# Side-chain replacements in a minibinder for a LAGLIDADG protein

The target is a homing endonuclease LAGLIDADG domain-containing protein from Nanoarchaeota, or possibly one domain of it.

Target sequence: MEKAWVFIAIGLLLGEGHFGKKEYRNQGRIVFSNTNPVYVRLVYKLFTEFFNVPKNKIKVYIYYNLNYYKLVEEIRMFWSRSLKIPDEYIRIYTYKRDIKRITRQSERWGICQLRIDDVNIKDRIENFLSSLFQKYYIEG

Starting binder sequence: MSEEEKEEIREALKAALRIVRRKLRNGSISSSRRKRLLAVAFMLIGVAKEYGISEEEIQRILRQ

Predicted structure:
């Protein structure tokens, strides 16, 4: 029961996340993006509490459509509270796109992207995931 | 844990299952990634049952 959130977060990360490839400039990159603050918080908690990634190694980017009529400071406060991190860790990028035809209420607080750019951290996480699945792999 | 927190976890579980299912249906993923996703799916099914998501709901999600 107490480890349930870890497996949920791993599922979210493996499903929606992106890992850099060893042969490319992004080889140390891990990216996870979502509009739901509960999901982002679970993955953030996975990084900081389960994988012990220092908070200053996790960049938090918010992409916000100004046509939802919130102030940038409201968006910053929402995500700061949702992730339980200081405001200075959050970088907000804004854009304008017409939403009259299709309303995407899931994006009303923006899209939060967690990003790690560190080869040692990325390799440690990938190695753990590989060894975890080795333990649960059933001979086929 | 409050009932609201449990419901948030249930919704996160369902979302994770849907995401893993979608990736598993992608014919271009590597065999290694497929095995990792399958292992995660089995773990998530077990956790979903612990949080009171019925077997019928789980199978409905996996079949979509």
């Amino acid at each position: 029961m107490e480890k349930a959130w870890v497996f949920i977060a791993i599922g979210l990360l493996l499903g929606e996340g992106h890992f850099g490839k060893k042969e490319y400039r992004n080889q140390g990159r891990i990216v996870f993006s979502n509009t739901n603050p509960v999901y982002v918080r679970l993955v953030y908690k996975l990084f900081t509490e389960f994988f012990n990634v220092p908070k200053n190694k996790i960049k938090v980017y918010i992409y916000y459509n100004l046509n939802y009529y919130k102030l940038v400071e409201e968006i910053r406060m929402f995500w700061s509270r949702s992730l339980k991190i200081p405001d200075e860790y959050i970088r907000i990028y804004t854009y304008k796109r017409d939403i009259k035809r299709i309303t995407r209420q899931s994006e009303r607080w923006g899209i939060c992207q967690l990003r790690i750019d560190d080869v040692n951290i990325k390799d440690r996480i990938e190695n753990f995931l590989s060894s975890l699945f080795q333990k649960y792999y059933i001979e086929g | 844990m409050s009932e609201e927190e449990k419901e948030e976890i249930r919704e996160a579980l369902k979302a994770a299952l849907r995401i893993v299912r979608r990736k598993l249906r992608n014919g271009s993923i590597s065999s290694s990634r497929r095995k990792r996703l399958l292992a995660v799916a089995f773990m998530l099914i077990g956790v979903a049952k612990e949080y009171g998501i019925s077997e019928e709901e789980i199978q409905r999600i996996l079949r979509q």

All structures and binding effects here are computed rather than measured, so even the most believable remain predictions.

## Trial 1: R36V + E50Y

What happens when valine and tyrosine replace two charged residues in the binder's second helix?

Result: Little change in binding is expected, and the starting design remains the incumbent. Binder R36 originally rests against target F133, while binder E50 only grazes target M1. The variant cannot be placed reliably on the target, so its contacts offer no explanation.

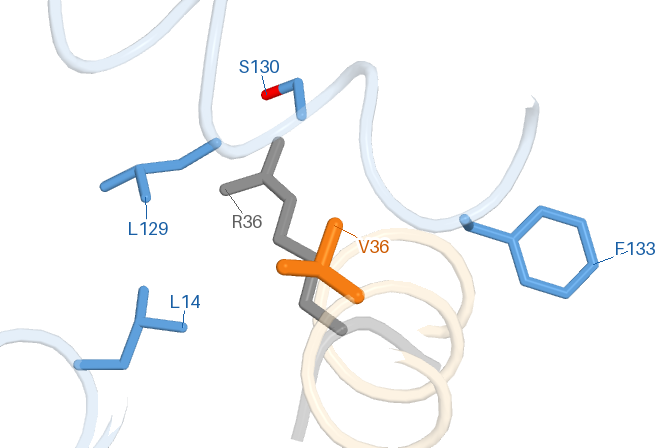
R36V is shown with the old side chain in gray, the new one in orange, and target L14, L129, S130 and F133 in blue. Here and below, any dashes link polar atoms that lie close in one sampled model; the discussion ignores those that don't recur across predictions.

## Trial 2: L13K + R36L

How does the binder respond to gaining a charge in helix 1 and losing one in helix 2?

Result: The pair is expected to hurt and is dropped. In the incumbent, binder L13 meets target I8, and binder R36 meets target F133. Lysine may be a poor partner for the nonpolar isoleucine, but the variant's position is uncertain and neither replacement is tested alone.

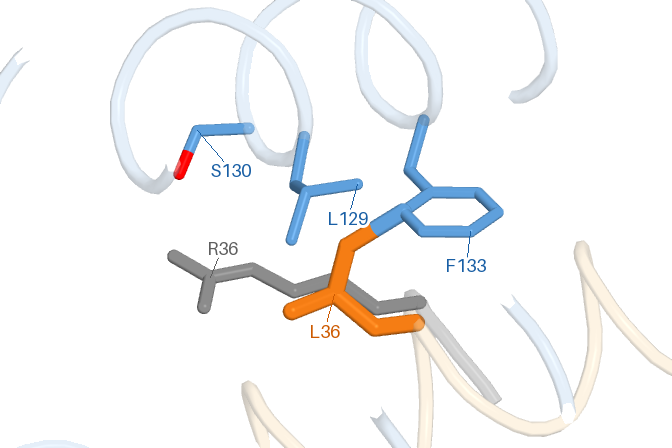
Binder replacement R36L appears with target L129, S130 and F133.

## Trial 3: E8Q + E50Q

Does it matter if a glutamate in each of the binder's first two helices becomes neutral glutamine?

Result: Predicted binding stays about level, so the incumbent stands. Binder E8 lies against target V38 and binder E50 skims target M1, whereas neither glutamine holds a lasting contact. These two contacts appear to contribute little.

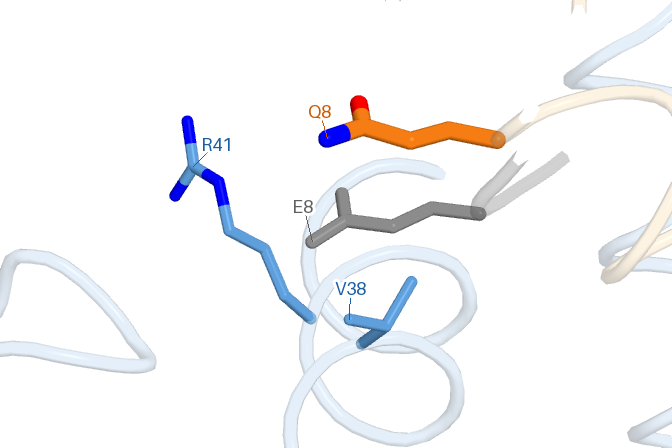
Target V38 and R41 accompany this view of E8Q.

## Trial 4: I19Q + A39V

What follows from a polar side chain at binder position 19 in helix 1 and a branched one at 39 in helix 2?

Result: Together they are expected to hurt, and neither is kept. Binder I19 originally covers target G15 and E16, and binder A39 sits against target F133. Glutamine could give poorer nonpolar cover, or valine could crowd the ring, but there is no dependable model of the complex to decide between them.

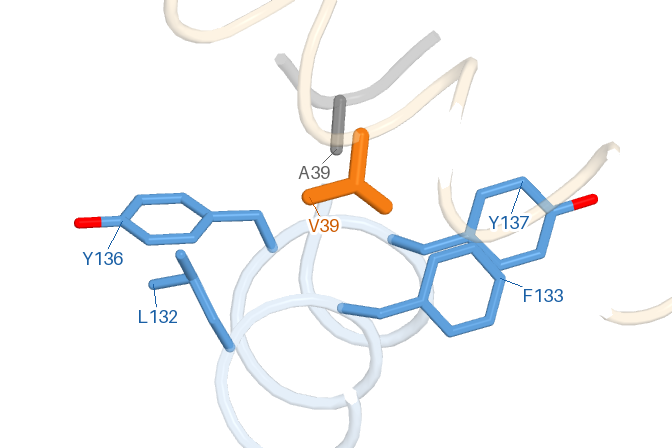
A39V is drawn with target L132, F133, Y136 and Y137.

## Trial 5: R22I + E50K

What if the binder loses an arginine in helix 1 and reverses a charge in helix 2?

Result: This combination is expected to hurt, leaving the incumbent in place. Beforehand, binder R22 forms a salt bridge with target E16, and binder E50 is at the fringe of target M1. Isoleucine cannot make that bridge, but with two replacements and no trustworthy placement of the variant, the cause stays open.

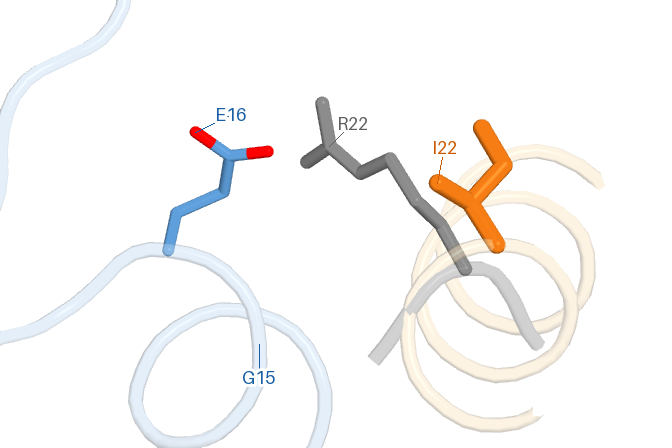
This close-up shows R22I with target G15 and E16.

## Trial 6: E11M

How does methionine compare with glutamate at position 11 in the binder's first helix?

Result: The replacement is expected to be roughly neutral and is not adopted. Binder E11 brushes target Y39, and the methionine finds no consistent partner, suggesting a peripheral position. Elsewhere, binder L37 gains contact with target L14 without an evident net benefit.

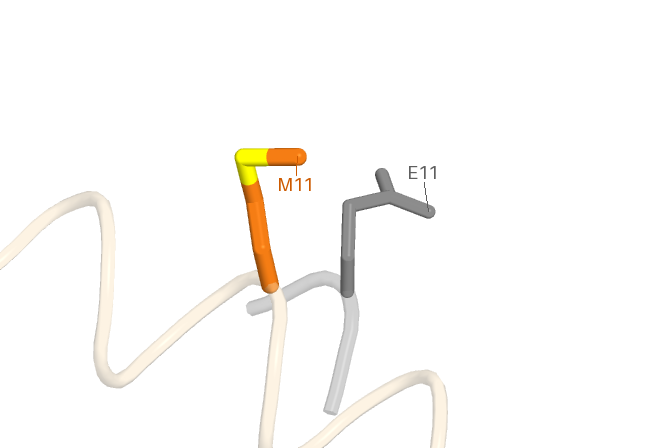
E11M is shown with no target residue near enough to be drawn.

## Trial 7: I19L + I61A

What comes of changing two binder isoleucines, to leucine in helix 1 and alanine in helix 3?

Result: The pair is expected to help greatly, and this design becomes the incumbent. Binder L19 covers target G15 and E16 as isoleucine did, while binder position 61 has no stable target contact before or after. Binder A16 and V20 now reach target G11, and binder K23 hydrogen-bonds to the backbone of target G17. The salt bridge from binder R22 to target E16 disappears, so it seems dispensable here.

Glycines let a neighboring helix approach closely, and leucine's different branching may help helix 1 settle onto them. An indirect contribution from I61A cannot be excluded.

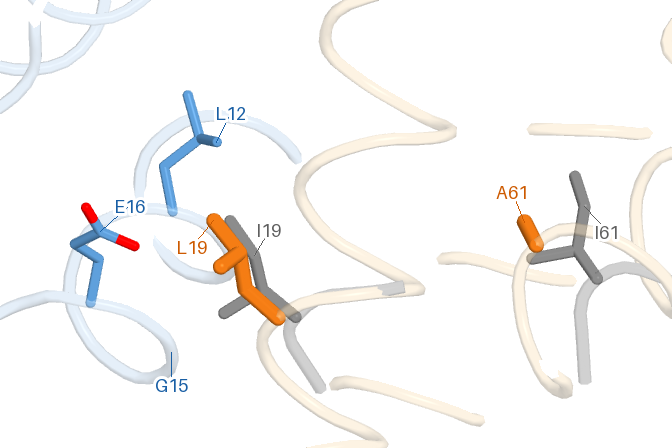
The view of I19L + I61A includes target L12, G15 and E16.

## Trial 8: A16V

What do two extra methyl groups do at position 16 in the binder's first helix?

Result: They are expected to hurt, so alanine stays. Either side chain contacts target G11 and L12. With valine, however, binder E8 leaves target V38, and binder A12 and A15 leave target Y39. New contacts from binder R33, R36 and V47 to target G15, L14 and F7, respectively, do not compensate. The added bulk probably levers the early part of helix 1 away from the target.

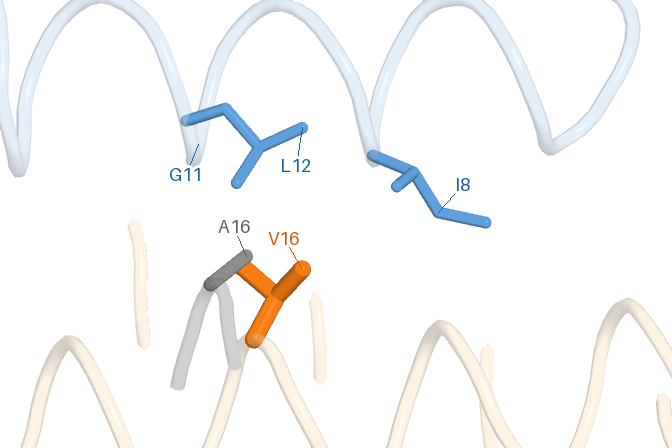
A16V appears alongside target I8, G11 and L12.

## Trial 9: L19R + L38G

How does the binder fare with arginine and glycine in place of leucines in helices 1 and 2?

Result: These replacements are expected to hurt and are discarded. Binder R19 retains the contacts with target G15 and E16 and adds a salt bridge to the latter. Binder G38 loses leucine's faint contact with target Y137. Glycine may destabilize helix 2, or arginine may fit less well than leucine. In either case, an added salt bridge does not guarantee a predicted gain.

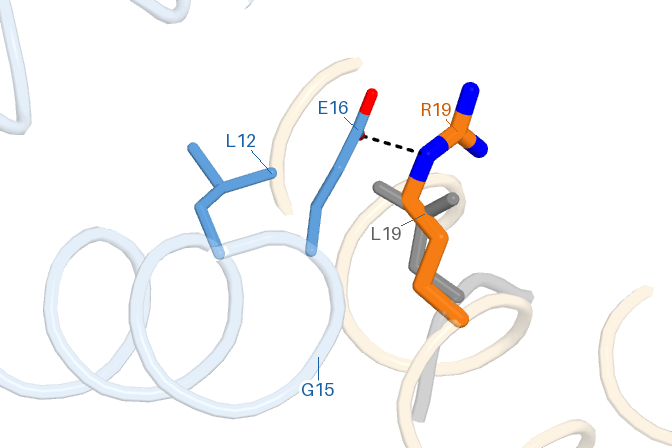
L19R is pictured with target L12, G15 and E16.

## Trial 10: A39H

What is the effect of histidine at position 39 in the binder's second helix?

Result: It is expected to hurt badly, and the incumbent keeps alanine. Both residues lie against target F133, so the contacts alone do not explain the drop. A likely reading is that the space beside this aromatic ring suits a methyl group much better than a larger, more polar ring.

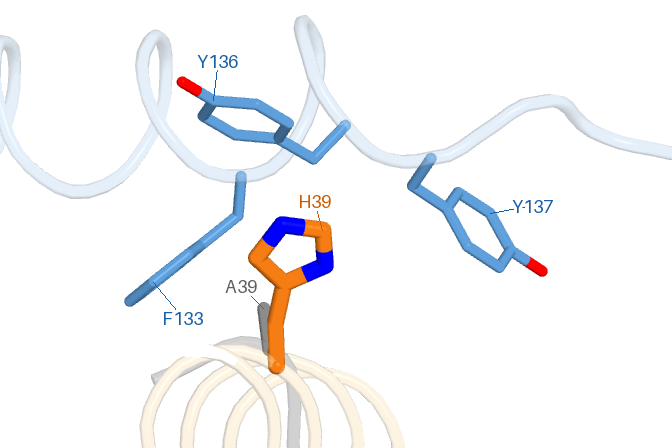
Target F133, Y136 and Y137 are drawn around A39H.

## Trial 11: M43I

Does exchanging methionine for isoleucine in the binder's second helix make a difference?

Result: The exchange is expected to help substantially and is carried into a new incumbent. Like the methionine, binder I43 nestles against target F7 and Y136, and binder V40 now also meets target G11. A shorter, less flexible hydrophobic side chain may fit these aromatic residues more snugly and let helix 2 sit closer.

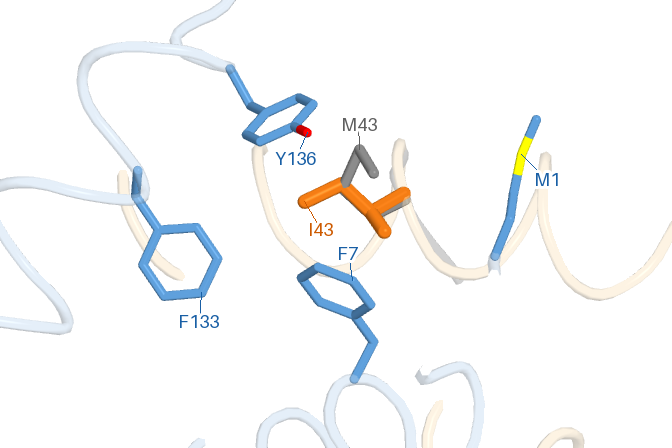
M43I is shown among target M1, F7, F133 and Y136.

## Trial 12: L19I + K35R

What happens if isoleucine returns to binder position 19 while a helix 2 lysine becomes arginine?

Result: The combination is expected to hurt severely and is set aside. Binder position 19 still contacts target G15 and E16, but binder A16 loses target G11. Binder R35 just reaches target Y137, where lysine had no regular partner, and binder R33 and R36 pick up contacts with target L14. Read with trial 7, this suggests that leucine seats helix 1 better than isoleucine, although neither trial isolates it.

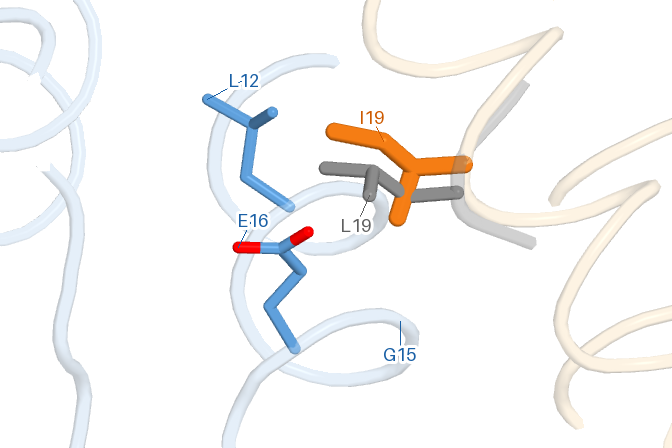
This view shows L19I beside target L12, G15 and E16.

## Trial 13: L37N

How does asparagine compare with the similarly sized leucine at position 37 in binder helix 2?

Result: Asparagine is expected to hurt, so leucine is retained. Binder L37 leans on target L14, which the asparagine hardly reaches. Binder R36 also loses a hydrogen bond to target S130, and binder V40 parts from target G11. Binder R33 gains a salt bridge to target E126 but comes near the like charge of target K122. The nonpolar contact between the two leucines may hold this stretch of helix in place.

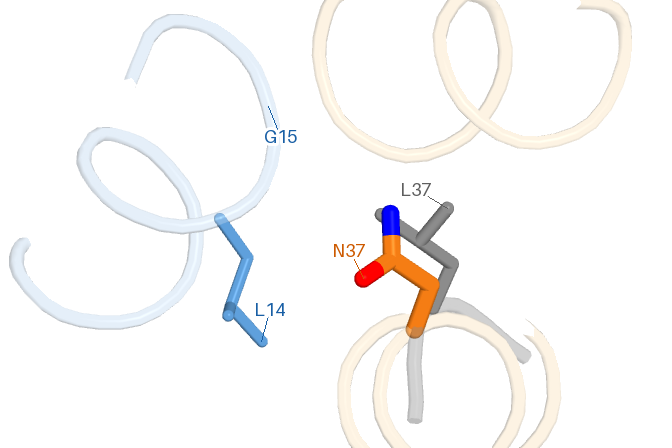
L37N is displayed with target L14 and G15.

## Trial 14: A39E + I43Y

What do an acid and an aromatic ring do one turn apart in the binder's second helix?

Result: They are expected to hurt a great deal, and the incumbent is unchanged. Binder E39 still meets target F133, and binder Y43 adds that residue to its existing partners, target F7 and Y136. Meanwhile, binder R36 loses its salt bridge to target E126, and binder V40 loses target G11. Charge against an aromatic surface, excess bulk, or both could be responsible.

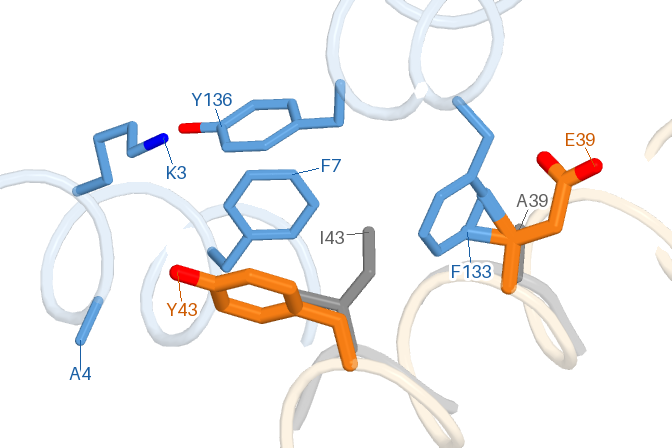
A39E + I43Y is drawn with target K3, A4, F7, F133 and Y136.

## Trial 15: R36Q + R63N

What if neutral amides replace binder arginines in helices 2 and 3?

Result: This pair is expected to help, and both replacements enter the incumbent. Binder R36 had a salt bridge to target E126, a hydrogen bond to target S130 and contact with target F133. Glutamine keeps the hydrogen bond and lies against target L129 and S130. Binder R33 takes over the salt bridge and settles against target L14 and F19.

The shorter side chain at 36 may make room for this rearrangement. Binder position 63 has no persistent target contact in either form, though its share of the gain is unknown.

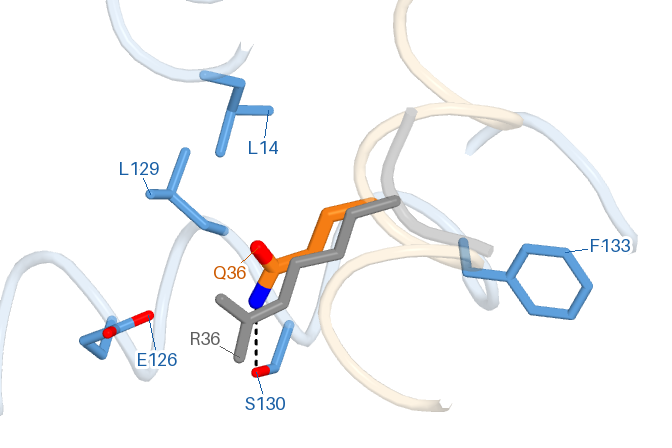
R36Q appears with target L14, E126, L129, S130 and F133.

## Trial 16: L38F

Does an aromatic ring at position 38 in binder helix 2 alter the picture?

Result: No appreciable change is expected, and leucine stays. Binder L38 makes only glancing contact with target Y137, and phenylalanine finds no lasting partner, so the position probably faces mostly away. Contacts from binder A39 to target L132 and from binder V40 to target L14 lapse without a clear cost.

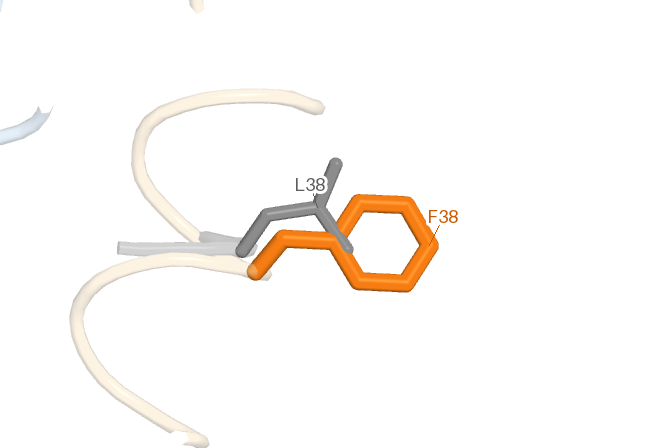
L38F is pictured with no target residue within drawing range.

## Trial 17: L37Y

How does tyrosine fare at position 37 in the binder's second helix?

Result: It is expected to hurt and is not carried forward. Tyrosine preserves leucine's contact with target L14 and adds a hydrogen bond to that residue's backbone. Binder L38 gains target F133, but binder R33 loses target L14 and binder V40 loses target I10. The large ring may displace its neighbors. Together with L37N, this points to a preference for a medium-sized nonpolar side chain.

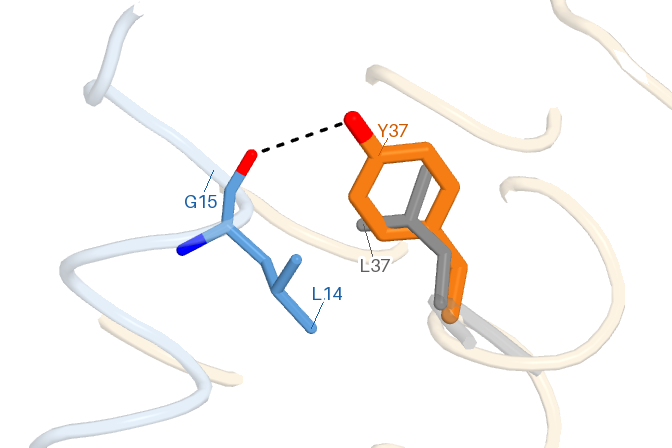
Target L14 and G15 are shown beside L37Y.

## Trial 18: Y51V

What follows from trimming a tyrosine to valine late in binder helix 2?

Result: Binding is predicted to be much the same, and the incumbent holds. Binder Y51 touches target A4, whereas valine makes no sustained contact. This edge of the interface appears to matter little.

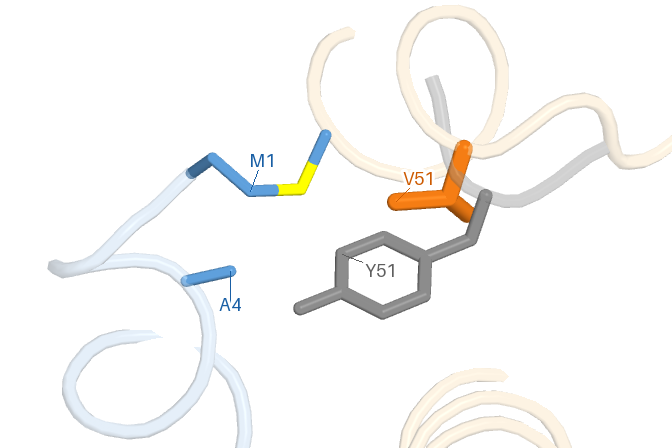
Y51V is seen with target M1 and A4.

## Trial 19: E8Q

What does neutralizing glutamate 8 in binder helix 1 do on its own?

Result: It is expected neither to help nor to hurt noticeably, so glutamate remains. Glutamine keeps the contact with target V38 but gives up a salt bridge to target R41. Hydrogen bonds appear from binder K23 to the backbone of target L14 and from binder Q36 to target E126. As in trial 3, the charge at position 8 seems optional.

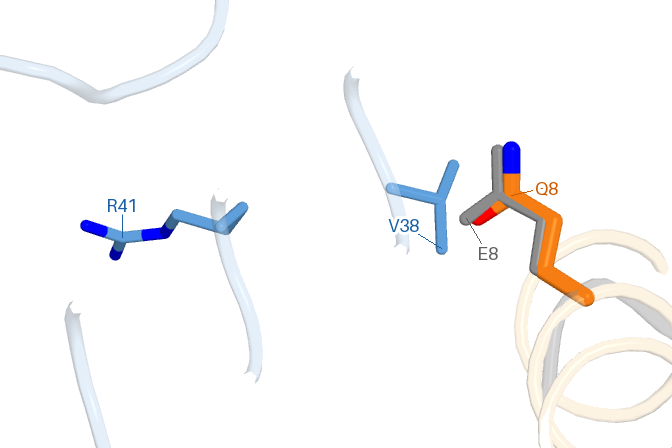
The close-up shows E8Q with target V38 and R41.

## I19L + R36Q + M43I + I61A + R63N

The best design overall combines the replacements from trials 7, 11 and 15. Together they are expected to help greatly relative to the start, and the interface is modelled with confidence.

Final binder sequence: MSEEEKEEIREALKAALRLVRRKLRNGSISSSRRKQLLAVAFILIGVAKEYGISEEEIQRALNQ

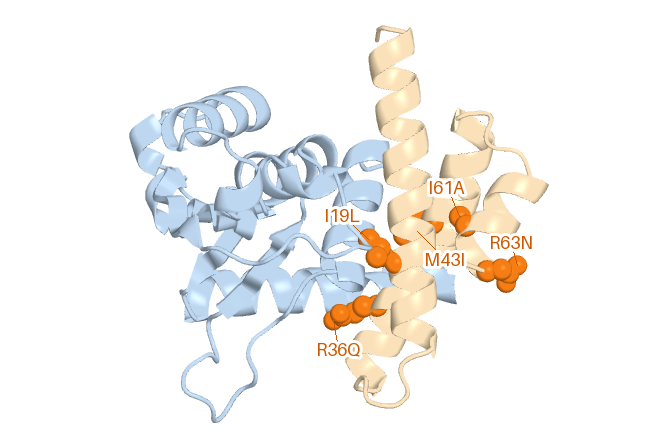
The whole final complex shows the target in pale blue, the binder in pale orange, and side chains that differ from the start as orange spheres.

## What this target wants from a binder

The predictions favor two helices fitted closely to a largely nonpolar surface. On binder helix 1, they favor a small A16 against target G11 and L12, and probably leucine at 19 over target G15 and E16.

On binder helix 2, they favor compact hydrophobic residues: L37 against target L14, A39 against target F133, and I43 against target F7 and Y136. Isoleucine at 43 is the clearest individual gain. Contact between binder V40 and target G11 accompanies that gain, though valine itself is never varied. At the polar border, the preferred design pairs binder Q36 with target S130 and binder R33 with target E126.

The predictions disfavor extra bulk at binder positions 16 and 39, and asparagine or tyrosine at 37. Lysine at 13, polar residues at 19 and tyrosine at 43 are also suspect, though seen only in paired replacements. Binder positions 8, 11 and 51 respond little to the replacements tried. Overall, close fit appears to count for more than an added salt bridge or hydrogen bond.